Antibody Fv variants against sperm flagellar protein 1-like from the obscura group

Target, sperm flagellar protein 1-like: MSRLTKLNDMEHLMLNHWLDTHDIKLDHHTRNQFRDALAIARVFEKIHPEVVDLHSYIPRTSVAMMIENWKIFNIRVLTKLNICISQTDMERLAVGAEGAIESLLYDLMVADYSLMMRFDSDKSFNHFDNVD

Starting Fv, numbered sequentially along each chain: VH: QVQLVQSGAEVKKPGASVKVSCKAFGYTFTDYGMHWVRQAPGQGLEWVGWIVPSNALPRYAQKFQGRVTMTRDTSISTAYMELSRLRSDDTAVYYCARWVFTRIGPFLDYWGQGTMVTVSS VL: DIQMTQSPSSVSASVGDRVTIACQASQSIKSYVNWYQQRPGKAPQLLIYKASNLHSGVPSRFSGSGSGTDFTLTINSLQPEDFATYYCQQLHFFRPTFGGGTKLEIK

Modelled complex:
């Protein structure tokens, strides 16, 4: 069952603002590139380089191999962010199904904000936990 | 006419909690977000947090994380901000402000009249 | 967080003067800056959004400009009702910050 849900109008406006904030273009030309998880990995690496290792990915052109990149991204990146996408979601992303990439990008936007909060909290907590 | 009407002034002791309400009039409450901004006496504006009408969670400034909760009741078009474990430096006027999203950008177009919260021993 | 540095912190001027208030962001915020006016004892009111767009009902003597890190609010031909405190605000990264304010006083 798909875990990526369609965005309402407000969520689209929030997403569009976040995309512009990070110089991410999501238009007819660039949308096709996002069928391959490497494109998303490059975007998110710029924002949070501590979460993404680009060396894990090889650019792909076939749907089957794009799904393999989505599996890597799911395991290595999305699990760190408490996001889980199904096999059906990866298939939808790889074929460029309507709304799939927007839904995932929205979840990454939420994670971006939450990750900044976790790092600040971890920094304070880690300082307390240091024996010295 | 768009109007945000806030609850009345509060006097609290350190360690207590306060819950400020902001009732919206003149627009479809569920189409807009809400910011909370405070102003200590003689000081500038300080962002506390925001809440949006989607299922996205509210977001708070780091200094308030763990002490503030922002909620809304759509049936009565009312937003709430609750601040716990109050300290004397939480003394401020607390404003709600309507968060508008457009294709050309977000802004805070209408503000409530403010709620004075005084925290004193 | 993005720091917004406003200058000057206060300015004295006469009715009819032209006043320019500056706001500088600690990193690029494109044009996502808003300007607010706060009269004594009142809530802030939106003047300018996205650097240069006048909010409905705001007199044309107010204007905004800038992009990136440097922004200005200009008030042409000051009126008695313009003596207030002015705040810039960034909303580029969903964690808004305000400038420290500029108090505009009658000379």
């Amino acid at each position: 069952m798909s875990r990526l849900t369609k965005l309402n109008d407000m969520e689209h406006l929030m997403l569009n603002h976040w995309l512009d904030t990070h110089d991410i273009k999501l238009d007819h030309h660039t949308r096709n590139q996002f069928r391959d998880a490497l494109a998303i990995a490059r975007v998110f690496e710029k924002i949070h380089p501590e979460v993404v290792d680009l060396h894990s990915y090889i650019p792909r052109t076939s749907v089957a191999m794009m799904i393999e990149n989505w599996k890597i991204f799911n395991i290595r990146v999305l699990t760190k962010l408490n996001i889980c996408i199904s096999q059906t979601d990866m298939e939808r992303l790889a074929v460029g199904a309507e709304g799939a990439i927007e839904s995932l990008l929205y979840d990454l936007m939420v994670a971006d904000y939450s990750l900044m909060m976790r790092f600040d909290s971890d920094k304070s907590f880690n300082h307390f936990d240091n024996v010295d | 006419q768009v109007q945000l009407v806030q609850s009345g002034a509060e006097v609290k002791k350190p360690g207590a909690s306060v819950k400020v309400s902001c009732k919206a009039f003149g627009y479809t409450f569920t189409d807009y977000g809400m910011h909370w901004v405070r102003q200590a006496p003689g000081q500038g504006l300080e962002w506390v947090g925001w809440i949006v009408p989607s299922n996205a969670l509210p977001r708070y400034a780091q200094k308030f994380q763990g002490r503030v909760t922002m909620t809304r009741d759509t049936s009565i078009s009312t937003a709430y901000m609750e601040l716990s474990r109050l300290r004397s430096d939480d003394t401020a006027v607390y404003y709600c402000a309507r968060w508008v999203f457009t294709r050309i950008g977000p802004f805070l177009d209408y503000w409530g009249q403010g709620t004075m919260v005084t925290v004193s021993s | 967080d993005i720091q917004m540095t406003q200058s000057p912190s206060s300015v004295s001027a006469s009715v009819g003067d032209r006043v320019t208030i500056a706001c500088q962001a600690s990193q690029s915020i494109k044009s996502y800056v808003n300007w607010y006016q706060q009269r004594p004892g009142k809530a802030p009111q939106l003047l300018i959004y996205k650097a240069s767009n006048l909010h409905s009902g705001v007199p044309s003597r107010f204007s905004g400009s800038g992009s990136g890190t440097d922004f200005t609010l200009t008030i042409n031909s000051l009126q008695p009702e313009d003596f207030a405190t002015y705040y810039c605000q960034q909303l580029h990264f969903f964690r808004p910050t305000f400038g420290g304010g500029t108090k505009l006083e009658i000379k």

Every structure and effect on binding reported here came from computation rather than experiment.

In trial 1, the predicted effect of heavy-chain Phe101Tyr/light-chain Lys30Thr on binding, judged against the starting template, was a reduction. Phe101 had rested against target Met10, Leu13 and Met14, while Lys30 had formed salt bridges with target Asp20 and Asp23 and a hydrogen bond to the Asp20 backbone. The variant could not be placed reliably; a hydroxyl in a nonpolar patch, the lost charge or both may have been responsible.

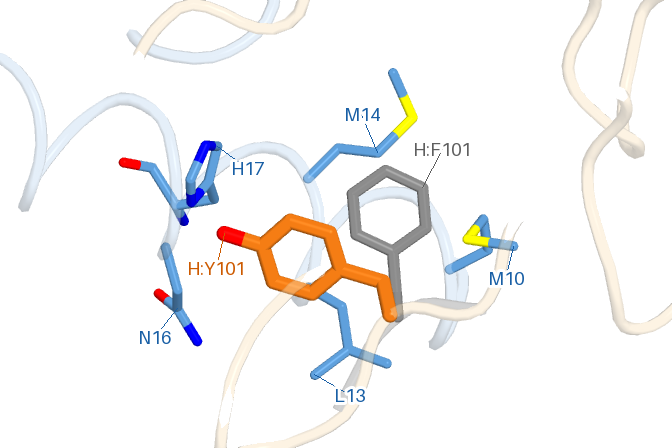
Heavy-chain Phe101Tyr, laid onto the template's pose, with the old side chain gray, the new one orange and target Met10, Leu13, Met14, Asn16 and His17 blue. Each close-up shows one of several predicted models, with close polar atoms joined by dashes; the description keeps to bonds found in a majority of the models.

In trial 2, light-chain Lys30Leu/Phe94Met was expected to weaken binding. Phe94, in CDR-L3, had lain against target Met14, His17 and Met109. No dependable complex emerged. Flexible methionine may have filled that site less well than a ring, but its effect was inseparable from losing the lysine.

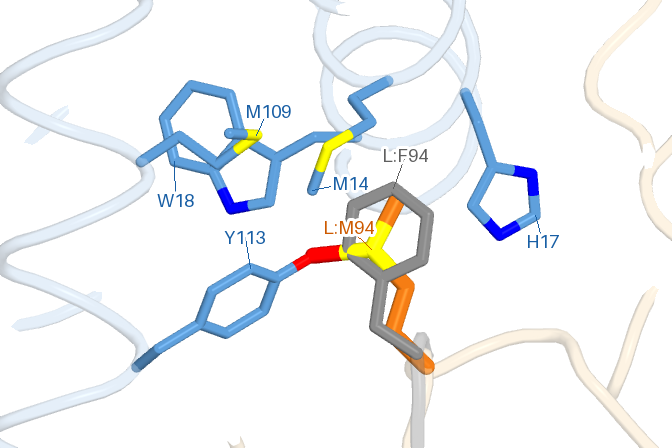
Light-chain Phe94Met with target Met14, His17, Trp18, Met109 and Tyr113.

In trial 3, light-chain Lys30Leu/His92Gln was modelled as affinity-lowering. His92 had touched target Thr21 and hydrogen-bonded through its backbone to target His17 and Thr21. The new arrangement was uncertain, but glutamine could in principle keep backbone bonds, making the missing lysine the likelier cause.

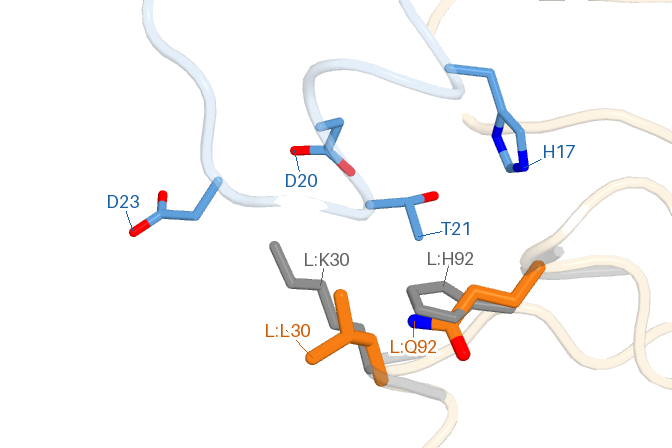
Light-chain Lys30Leu/His92Gln with target His17, Asp20, Thr21 and Asp23.

In trial 4, light-chain Lys30Arg pushed predicted binding downward. The charge in CDR-L1 was conserved, yet the binding geometry was unresolved. The target's aspartate pair may therefore have suited lysine's reach and compact amine better than a broad guanidinium group.

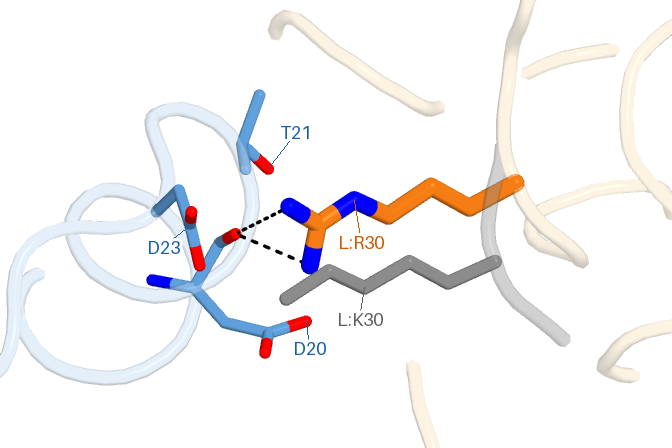
Light-chain Lys30Arg with target Asp20, Thr21 and Asp23.

In trial 5, the computed effect of heavy-chain Thr102Asp/light-chain His92Phe was about neutral, and the template was kept. Heavy-chain residue 102 only grazed target Leu13 in either form. Phe92 kept the backbone bond to target His17 and the packing against Thr21, but lost the bond to Thr21. Elsewhere, heavy-chain Phe101 reached target His17 and light-chain Arg95 reached target Met117, possibly compensating.

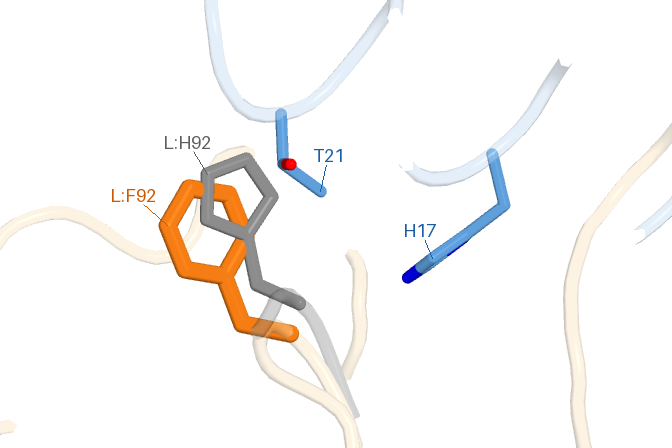
Light-chain His92Phe with target His17 and Thr21.

In trial 6, light-chain Leu91Lys was expected to weaken binding. Leu91 had engaged target His17 through its backbone, and the variant gave no trustworthy pose. A long, charged side chain may have disturbed the loop presenting that bond.

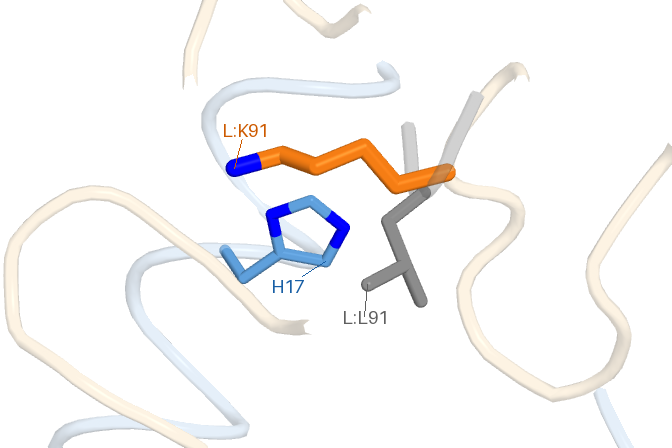
Light-chain Leu91Lys with target His17.

In trial 7, heavy-chain Arg103Asp was modelled as affinity-enhancing, and the variant became the template. Arg103, in CDR-H3, had made no lasting target contact, and Asp103 only brushed target Leu13. Heavy-chain Val52 gained packing against target Met10. The benefit was probably indirect, perhaps through loop positioning.

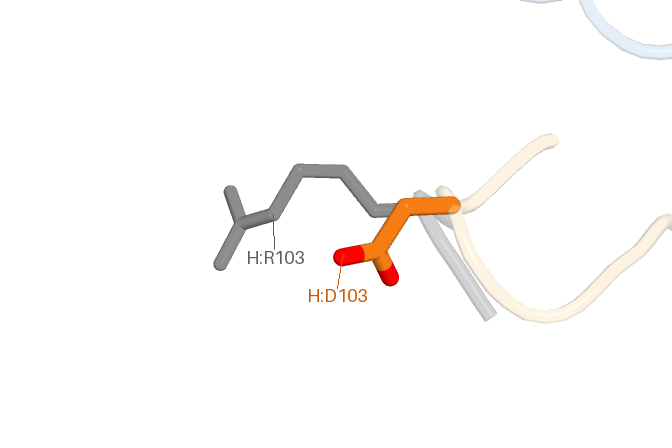
Heavy-chain Arg103Asp, with no target residue near enough to draw.

In trial 8, heavy-chain Ser54Gly hardly moved predicted binding and was not retained. Ser54, in CDR-H2, had leaned on target Glu11, which glycine scarcely reached. That packing apparently contributed little.

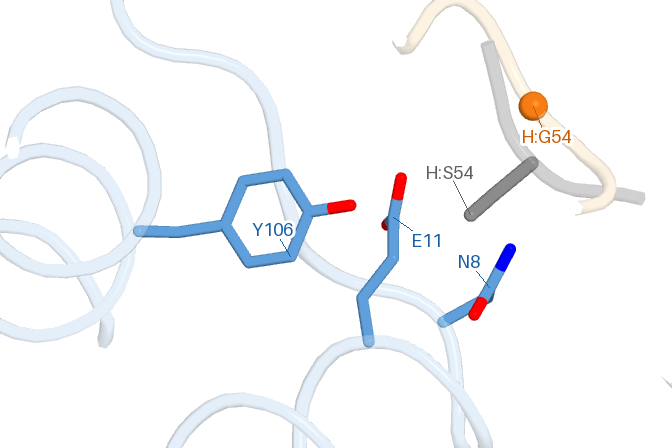
Heavy-chain Ser54Gly with target Asn8, Glu11 and Tyr106.

In trial 9, the predicted effect of heavy-chain Arg59Lys/light-chain Lys30Thr was a reduction in binding. Arg59 had lain against target Tyr113, where a flat guanidinium group can suit an aromatic ring. The new contacts could not be assigned, and because threonine could not replace Lys30's salt bridges, the cost of Arg59Lys itself remained unknown.

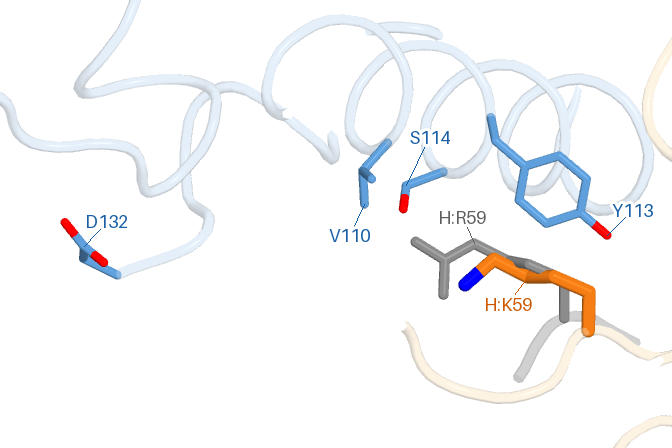
Heavy-chain Arg59Lys with target Val110, Tyr113, Ser114 and Asp132.

In trial 10, heavy-chain Asp31Glu was expected to leave binding much as it was, and the template stood. Both acids made only marginal contact with target Met10, so the longer CDR-H1 side chain found no new partner.

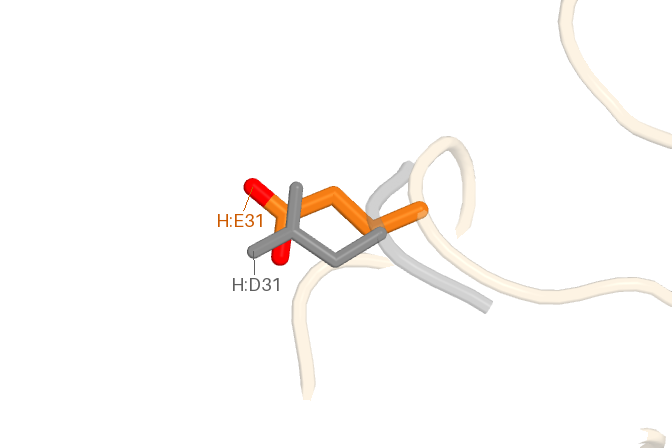
Heavy-chain Asp31Glu, with no target residue near enough to draw.

In trial 11, heavy-chain Phe101Asn was modelled as strongly affinity-lowering. The ring had covered target Met10, Leu13 and Met14, and no reliable complex was obtained without it. Small, polar asparagine was presumably unable to bury this hydrophobic helix face.

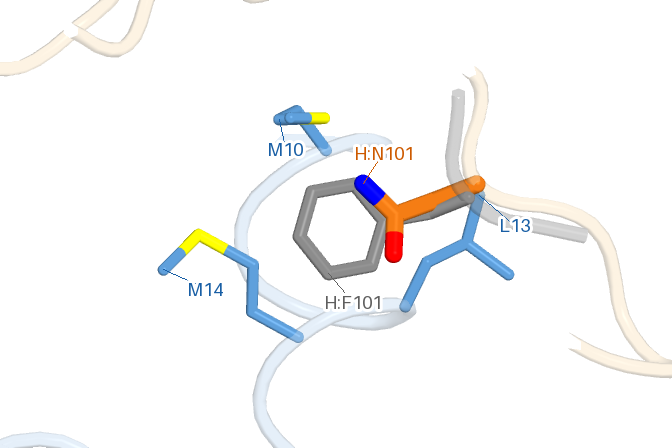
Heavy-chain Phe101Asn with target Met10, Leu13 and Met14.

In trial 12, heavy-chain Asp31Thr/Tyr32Phe pushed predicted binding in neither direction and was set aside. Residue 31 still skimmed target Met10, while residue 32 lost its faint contact there. Both positions appeared peripheral.

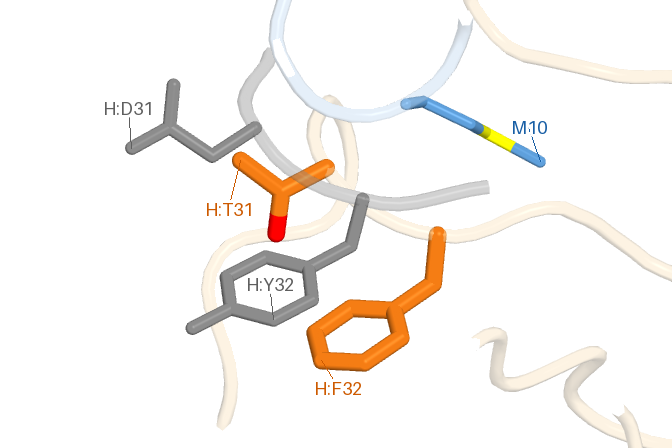
Heavy-chain Asp31Thr/Tyr32Phe with target Met10.

In trial 13, the computed effect of light-chain Lys30Leu on binding was a large reduction. The variant's placement was uncertain, but leucine could supply neither the salt bridges to target Asp20 and Asp23 nor the side-chain bond to the Asp20 backbone. This single replacement suggested that losing lysine could have sufficed to impair the earlier paired variants, without clearing their other replacements.

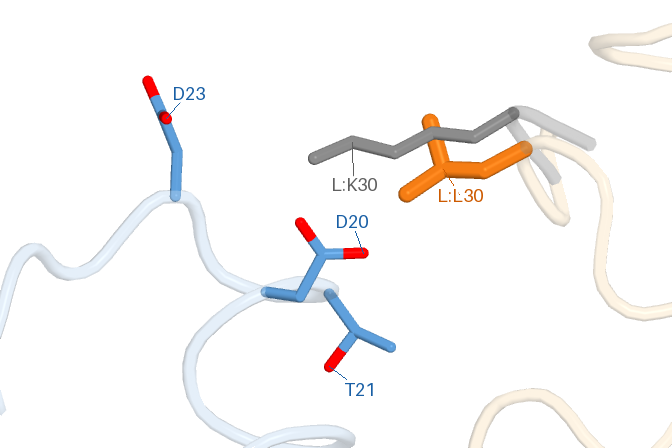
Light-chain Lys30Leu with target Asp20, Thr21 and Asp23.

In trial 14, light-chain Phe93Asn was expected to improve binding and joined Arg103Asp in the template. Phe93 had contacted target Thr21 and His22 at the start, but His17, Trp18 and Met109 just before this trial. Asn93 merely grazed target Tyr113, while light-chain Tyr32 gained packing against target Thr21. Removing the ring may have let its neighbours settle more favourably.

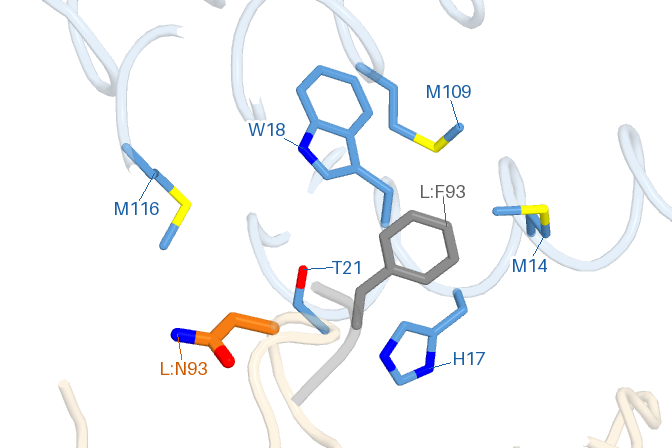
Light-chain Phe93Asn with target Met14, His17, Trp18, Thr21, Met109 and Met116.

In trial 15, heavy-chain Pro58Thr was modelled as roughly affinity-preserving and was not adopted. Neither residue engaged the target steadily, but nearby heavy-chain contacts shifted. Trp50 met target Met14 and Asn55 hydrogen-bonded to target Glu11 and Tyr106, whereas Pro53 and Ser54 lost their packing against target Met10 and Glu11, respectively. These changes may have cancelled.

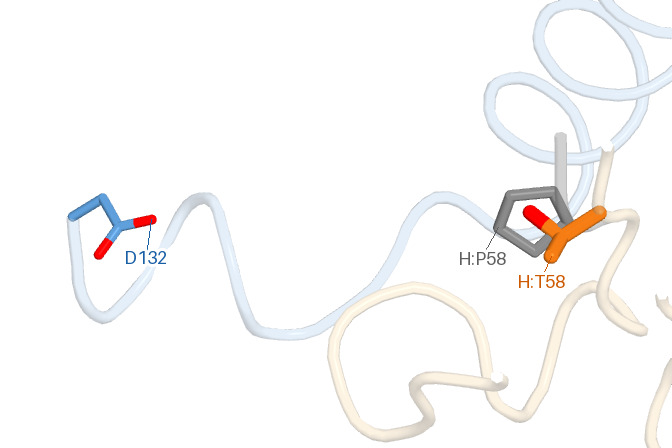
Heavy-chain Pro58Thr with target Asp132.

In trial 16, heavy-chain Pro53Ala/light-chain Leu91Thr pushed predicted binding upward, and both replacements were kept. Ala53 gave up proline's contact with target Met10, and Thr91 preserved the backbone bond to target His17. In the heavy chain, Ser54 traded packing against target Glu11 for a hydrogen bond to target Asn8, Asn55 bonded to target Glu11, and Trp99 reached target Met10. Removing proline may have freed CDR-H2 to adjust, although neither replacement was tested alone.

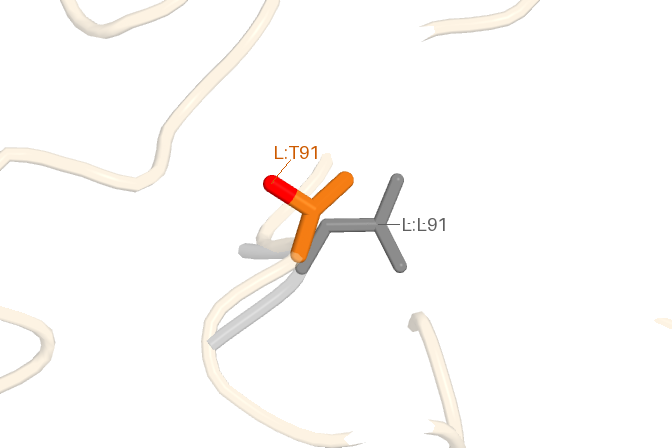
Light-chain Leu91Thr, with no target residue near enough to draw.

The best design carried heavy-chain Pro53Ala/Arg103Asp and light-chain Leu91Thr/Phe93Asn. Its predicted binding was far better than that of the starting Fv, and its interface was modelled with moderate confidence.

Final Fv: VH: QVQLVQSGAEVKKPGASVKVSCKAFGYTFTDYGMHWVRQAPGQGLEWVGWIVASNALPRYAQKFQGRVTMTRDTSISTAYMELSRLRSDDTAVYYCARWVFTDIGPFLDYWGQGTMVTVSS VL: DIQMTQSPSSVSASVGDRVTIACQASQSIKSYVNWYQQRPGKAPQLLIYKASNLHSGVPSRFSGSGSGTDFTLTINSLQPEDFATYYCQQTHNFRPTFGGGTKLEIK

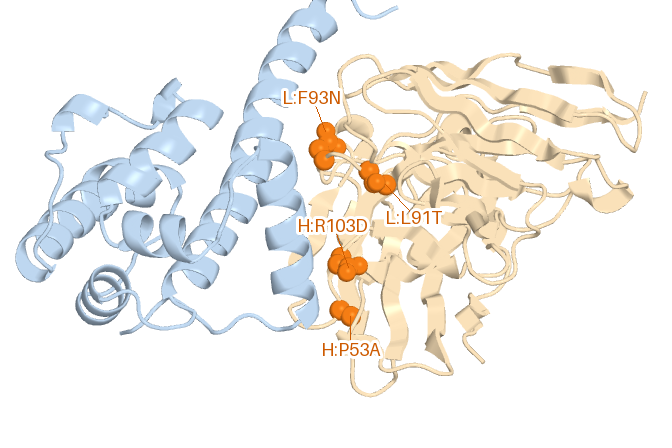
The whole final complex, with the target pale blue, the Fv pale orange and side chains differing from the start as orange spheres.

Overall, the predictions favoured lysine at light-chain position 30, facing target Asp20 and Asp23, and a nonpolar aromatic ring at heavy-chain position 101, covering target Met10, Leu13, Met14 and His17. Heavy-chain Val52 and Trp99 and light-chain Phe94 extended the hydrophobic cover, light-chain Tyr32 bonded to target Asp20, and heavy-chain Arg59 and light-chain Arg95 lay against target Tyr113, although none of these was varied alone. Light-chain positions 91 and 92 held target His17 through their backbones and allowed some side-chain variation.

Around these contacts, the predictions favoured aspartate at heavy-chain 103, asparagine at light-chain 93, and alanine at heavy-chain 53 together with threonine at light-chain 91, all side chains with little direct target contact. They argued against replacing light-chain Lys30, even with arginine, putting a small polar residue at heavy-chain 101, or introducing lysine at light-chain 91.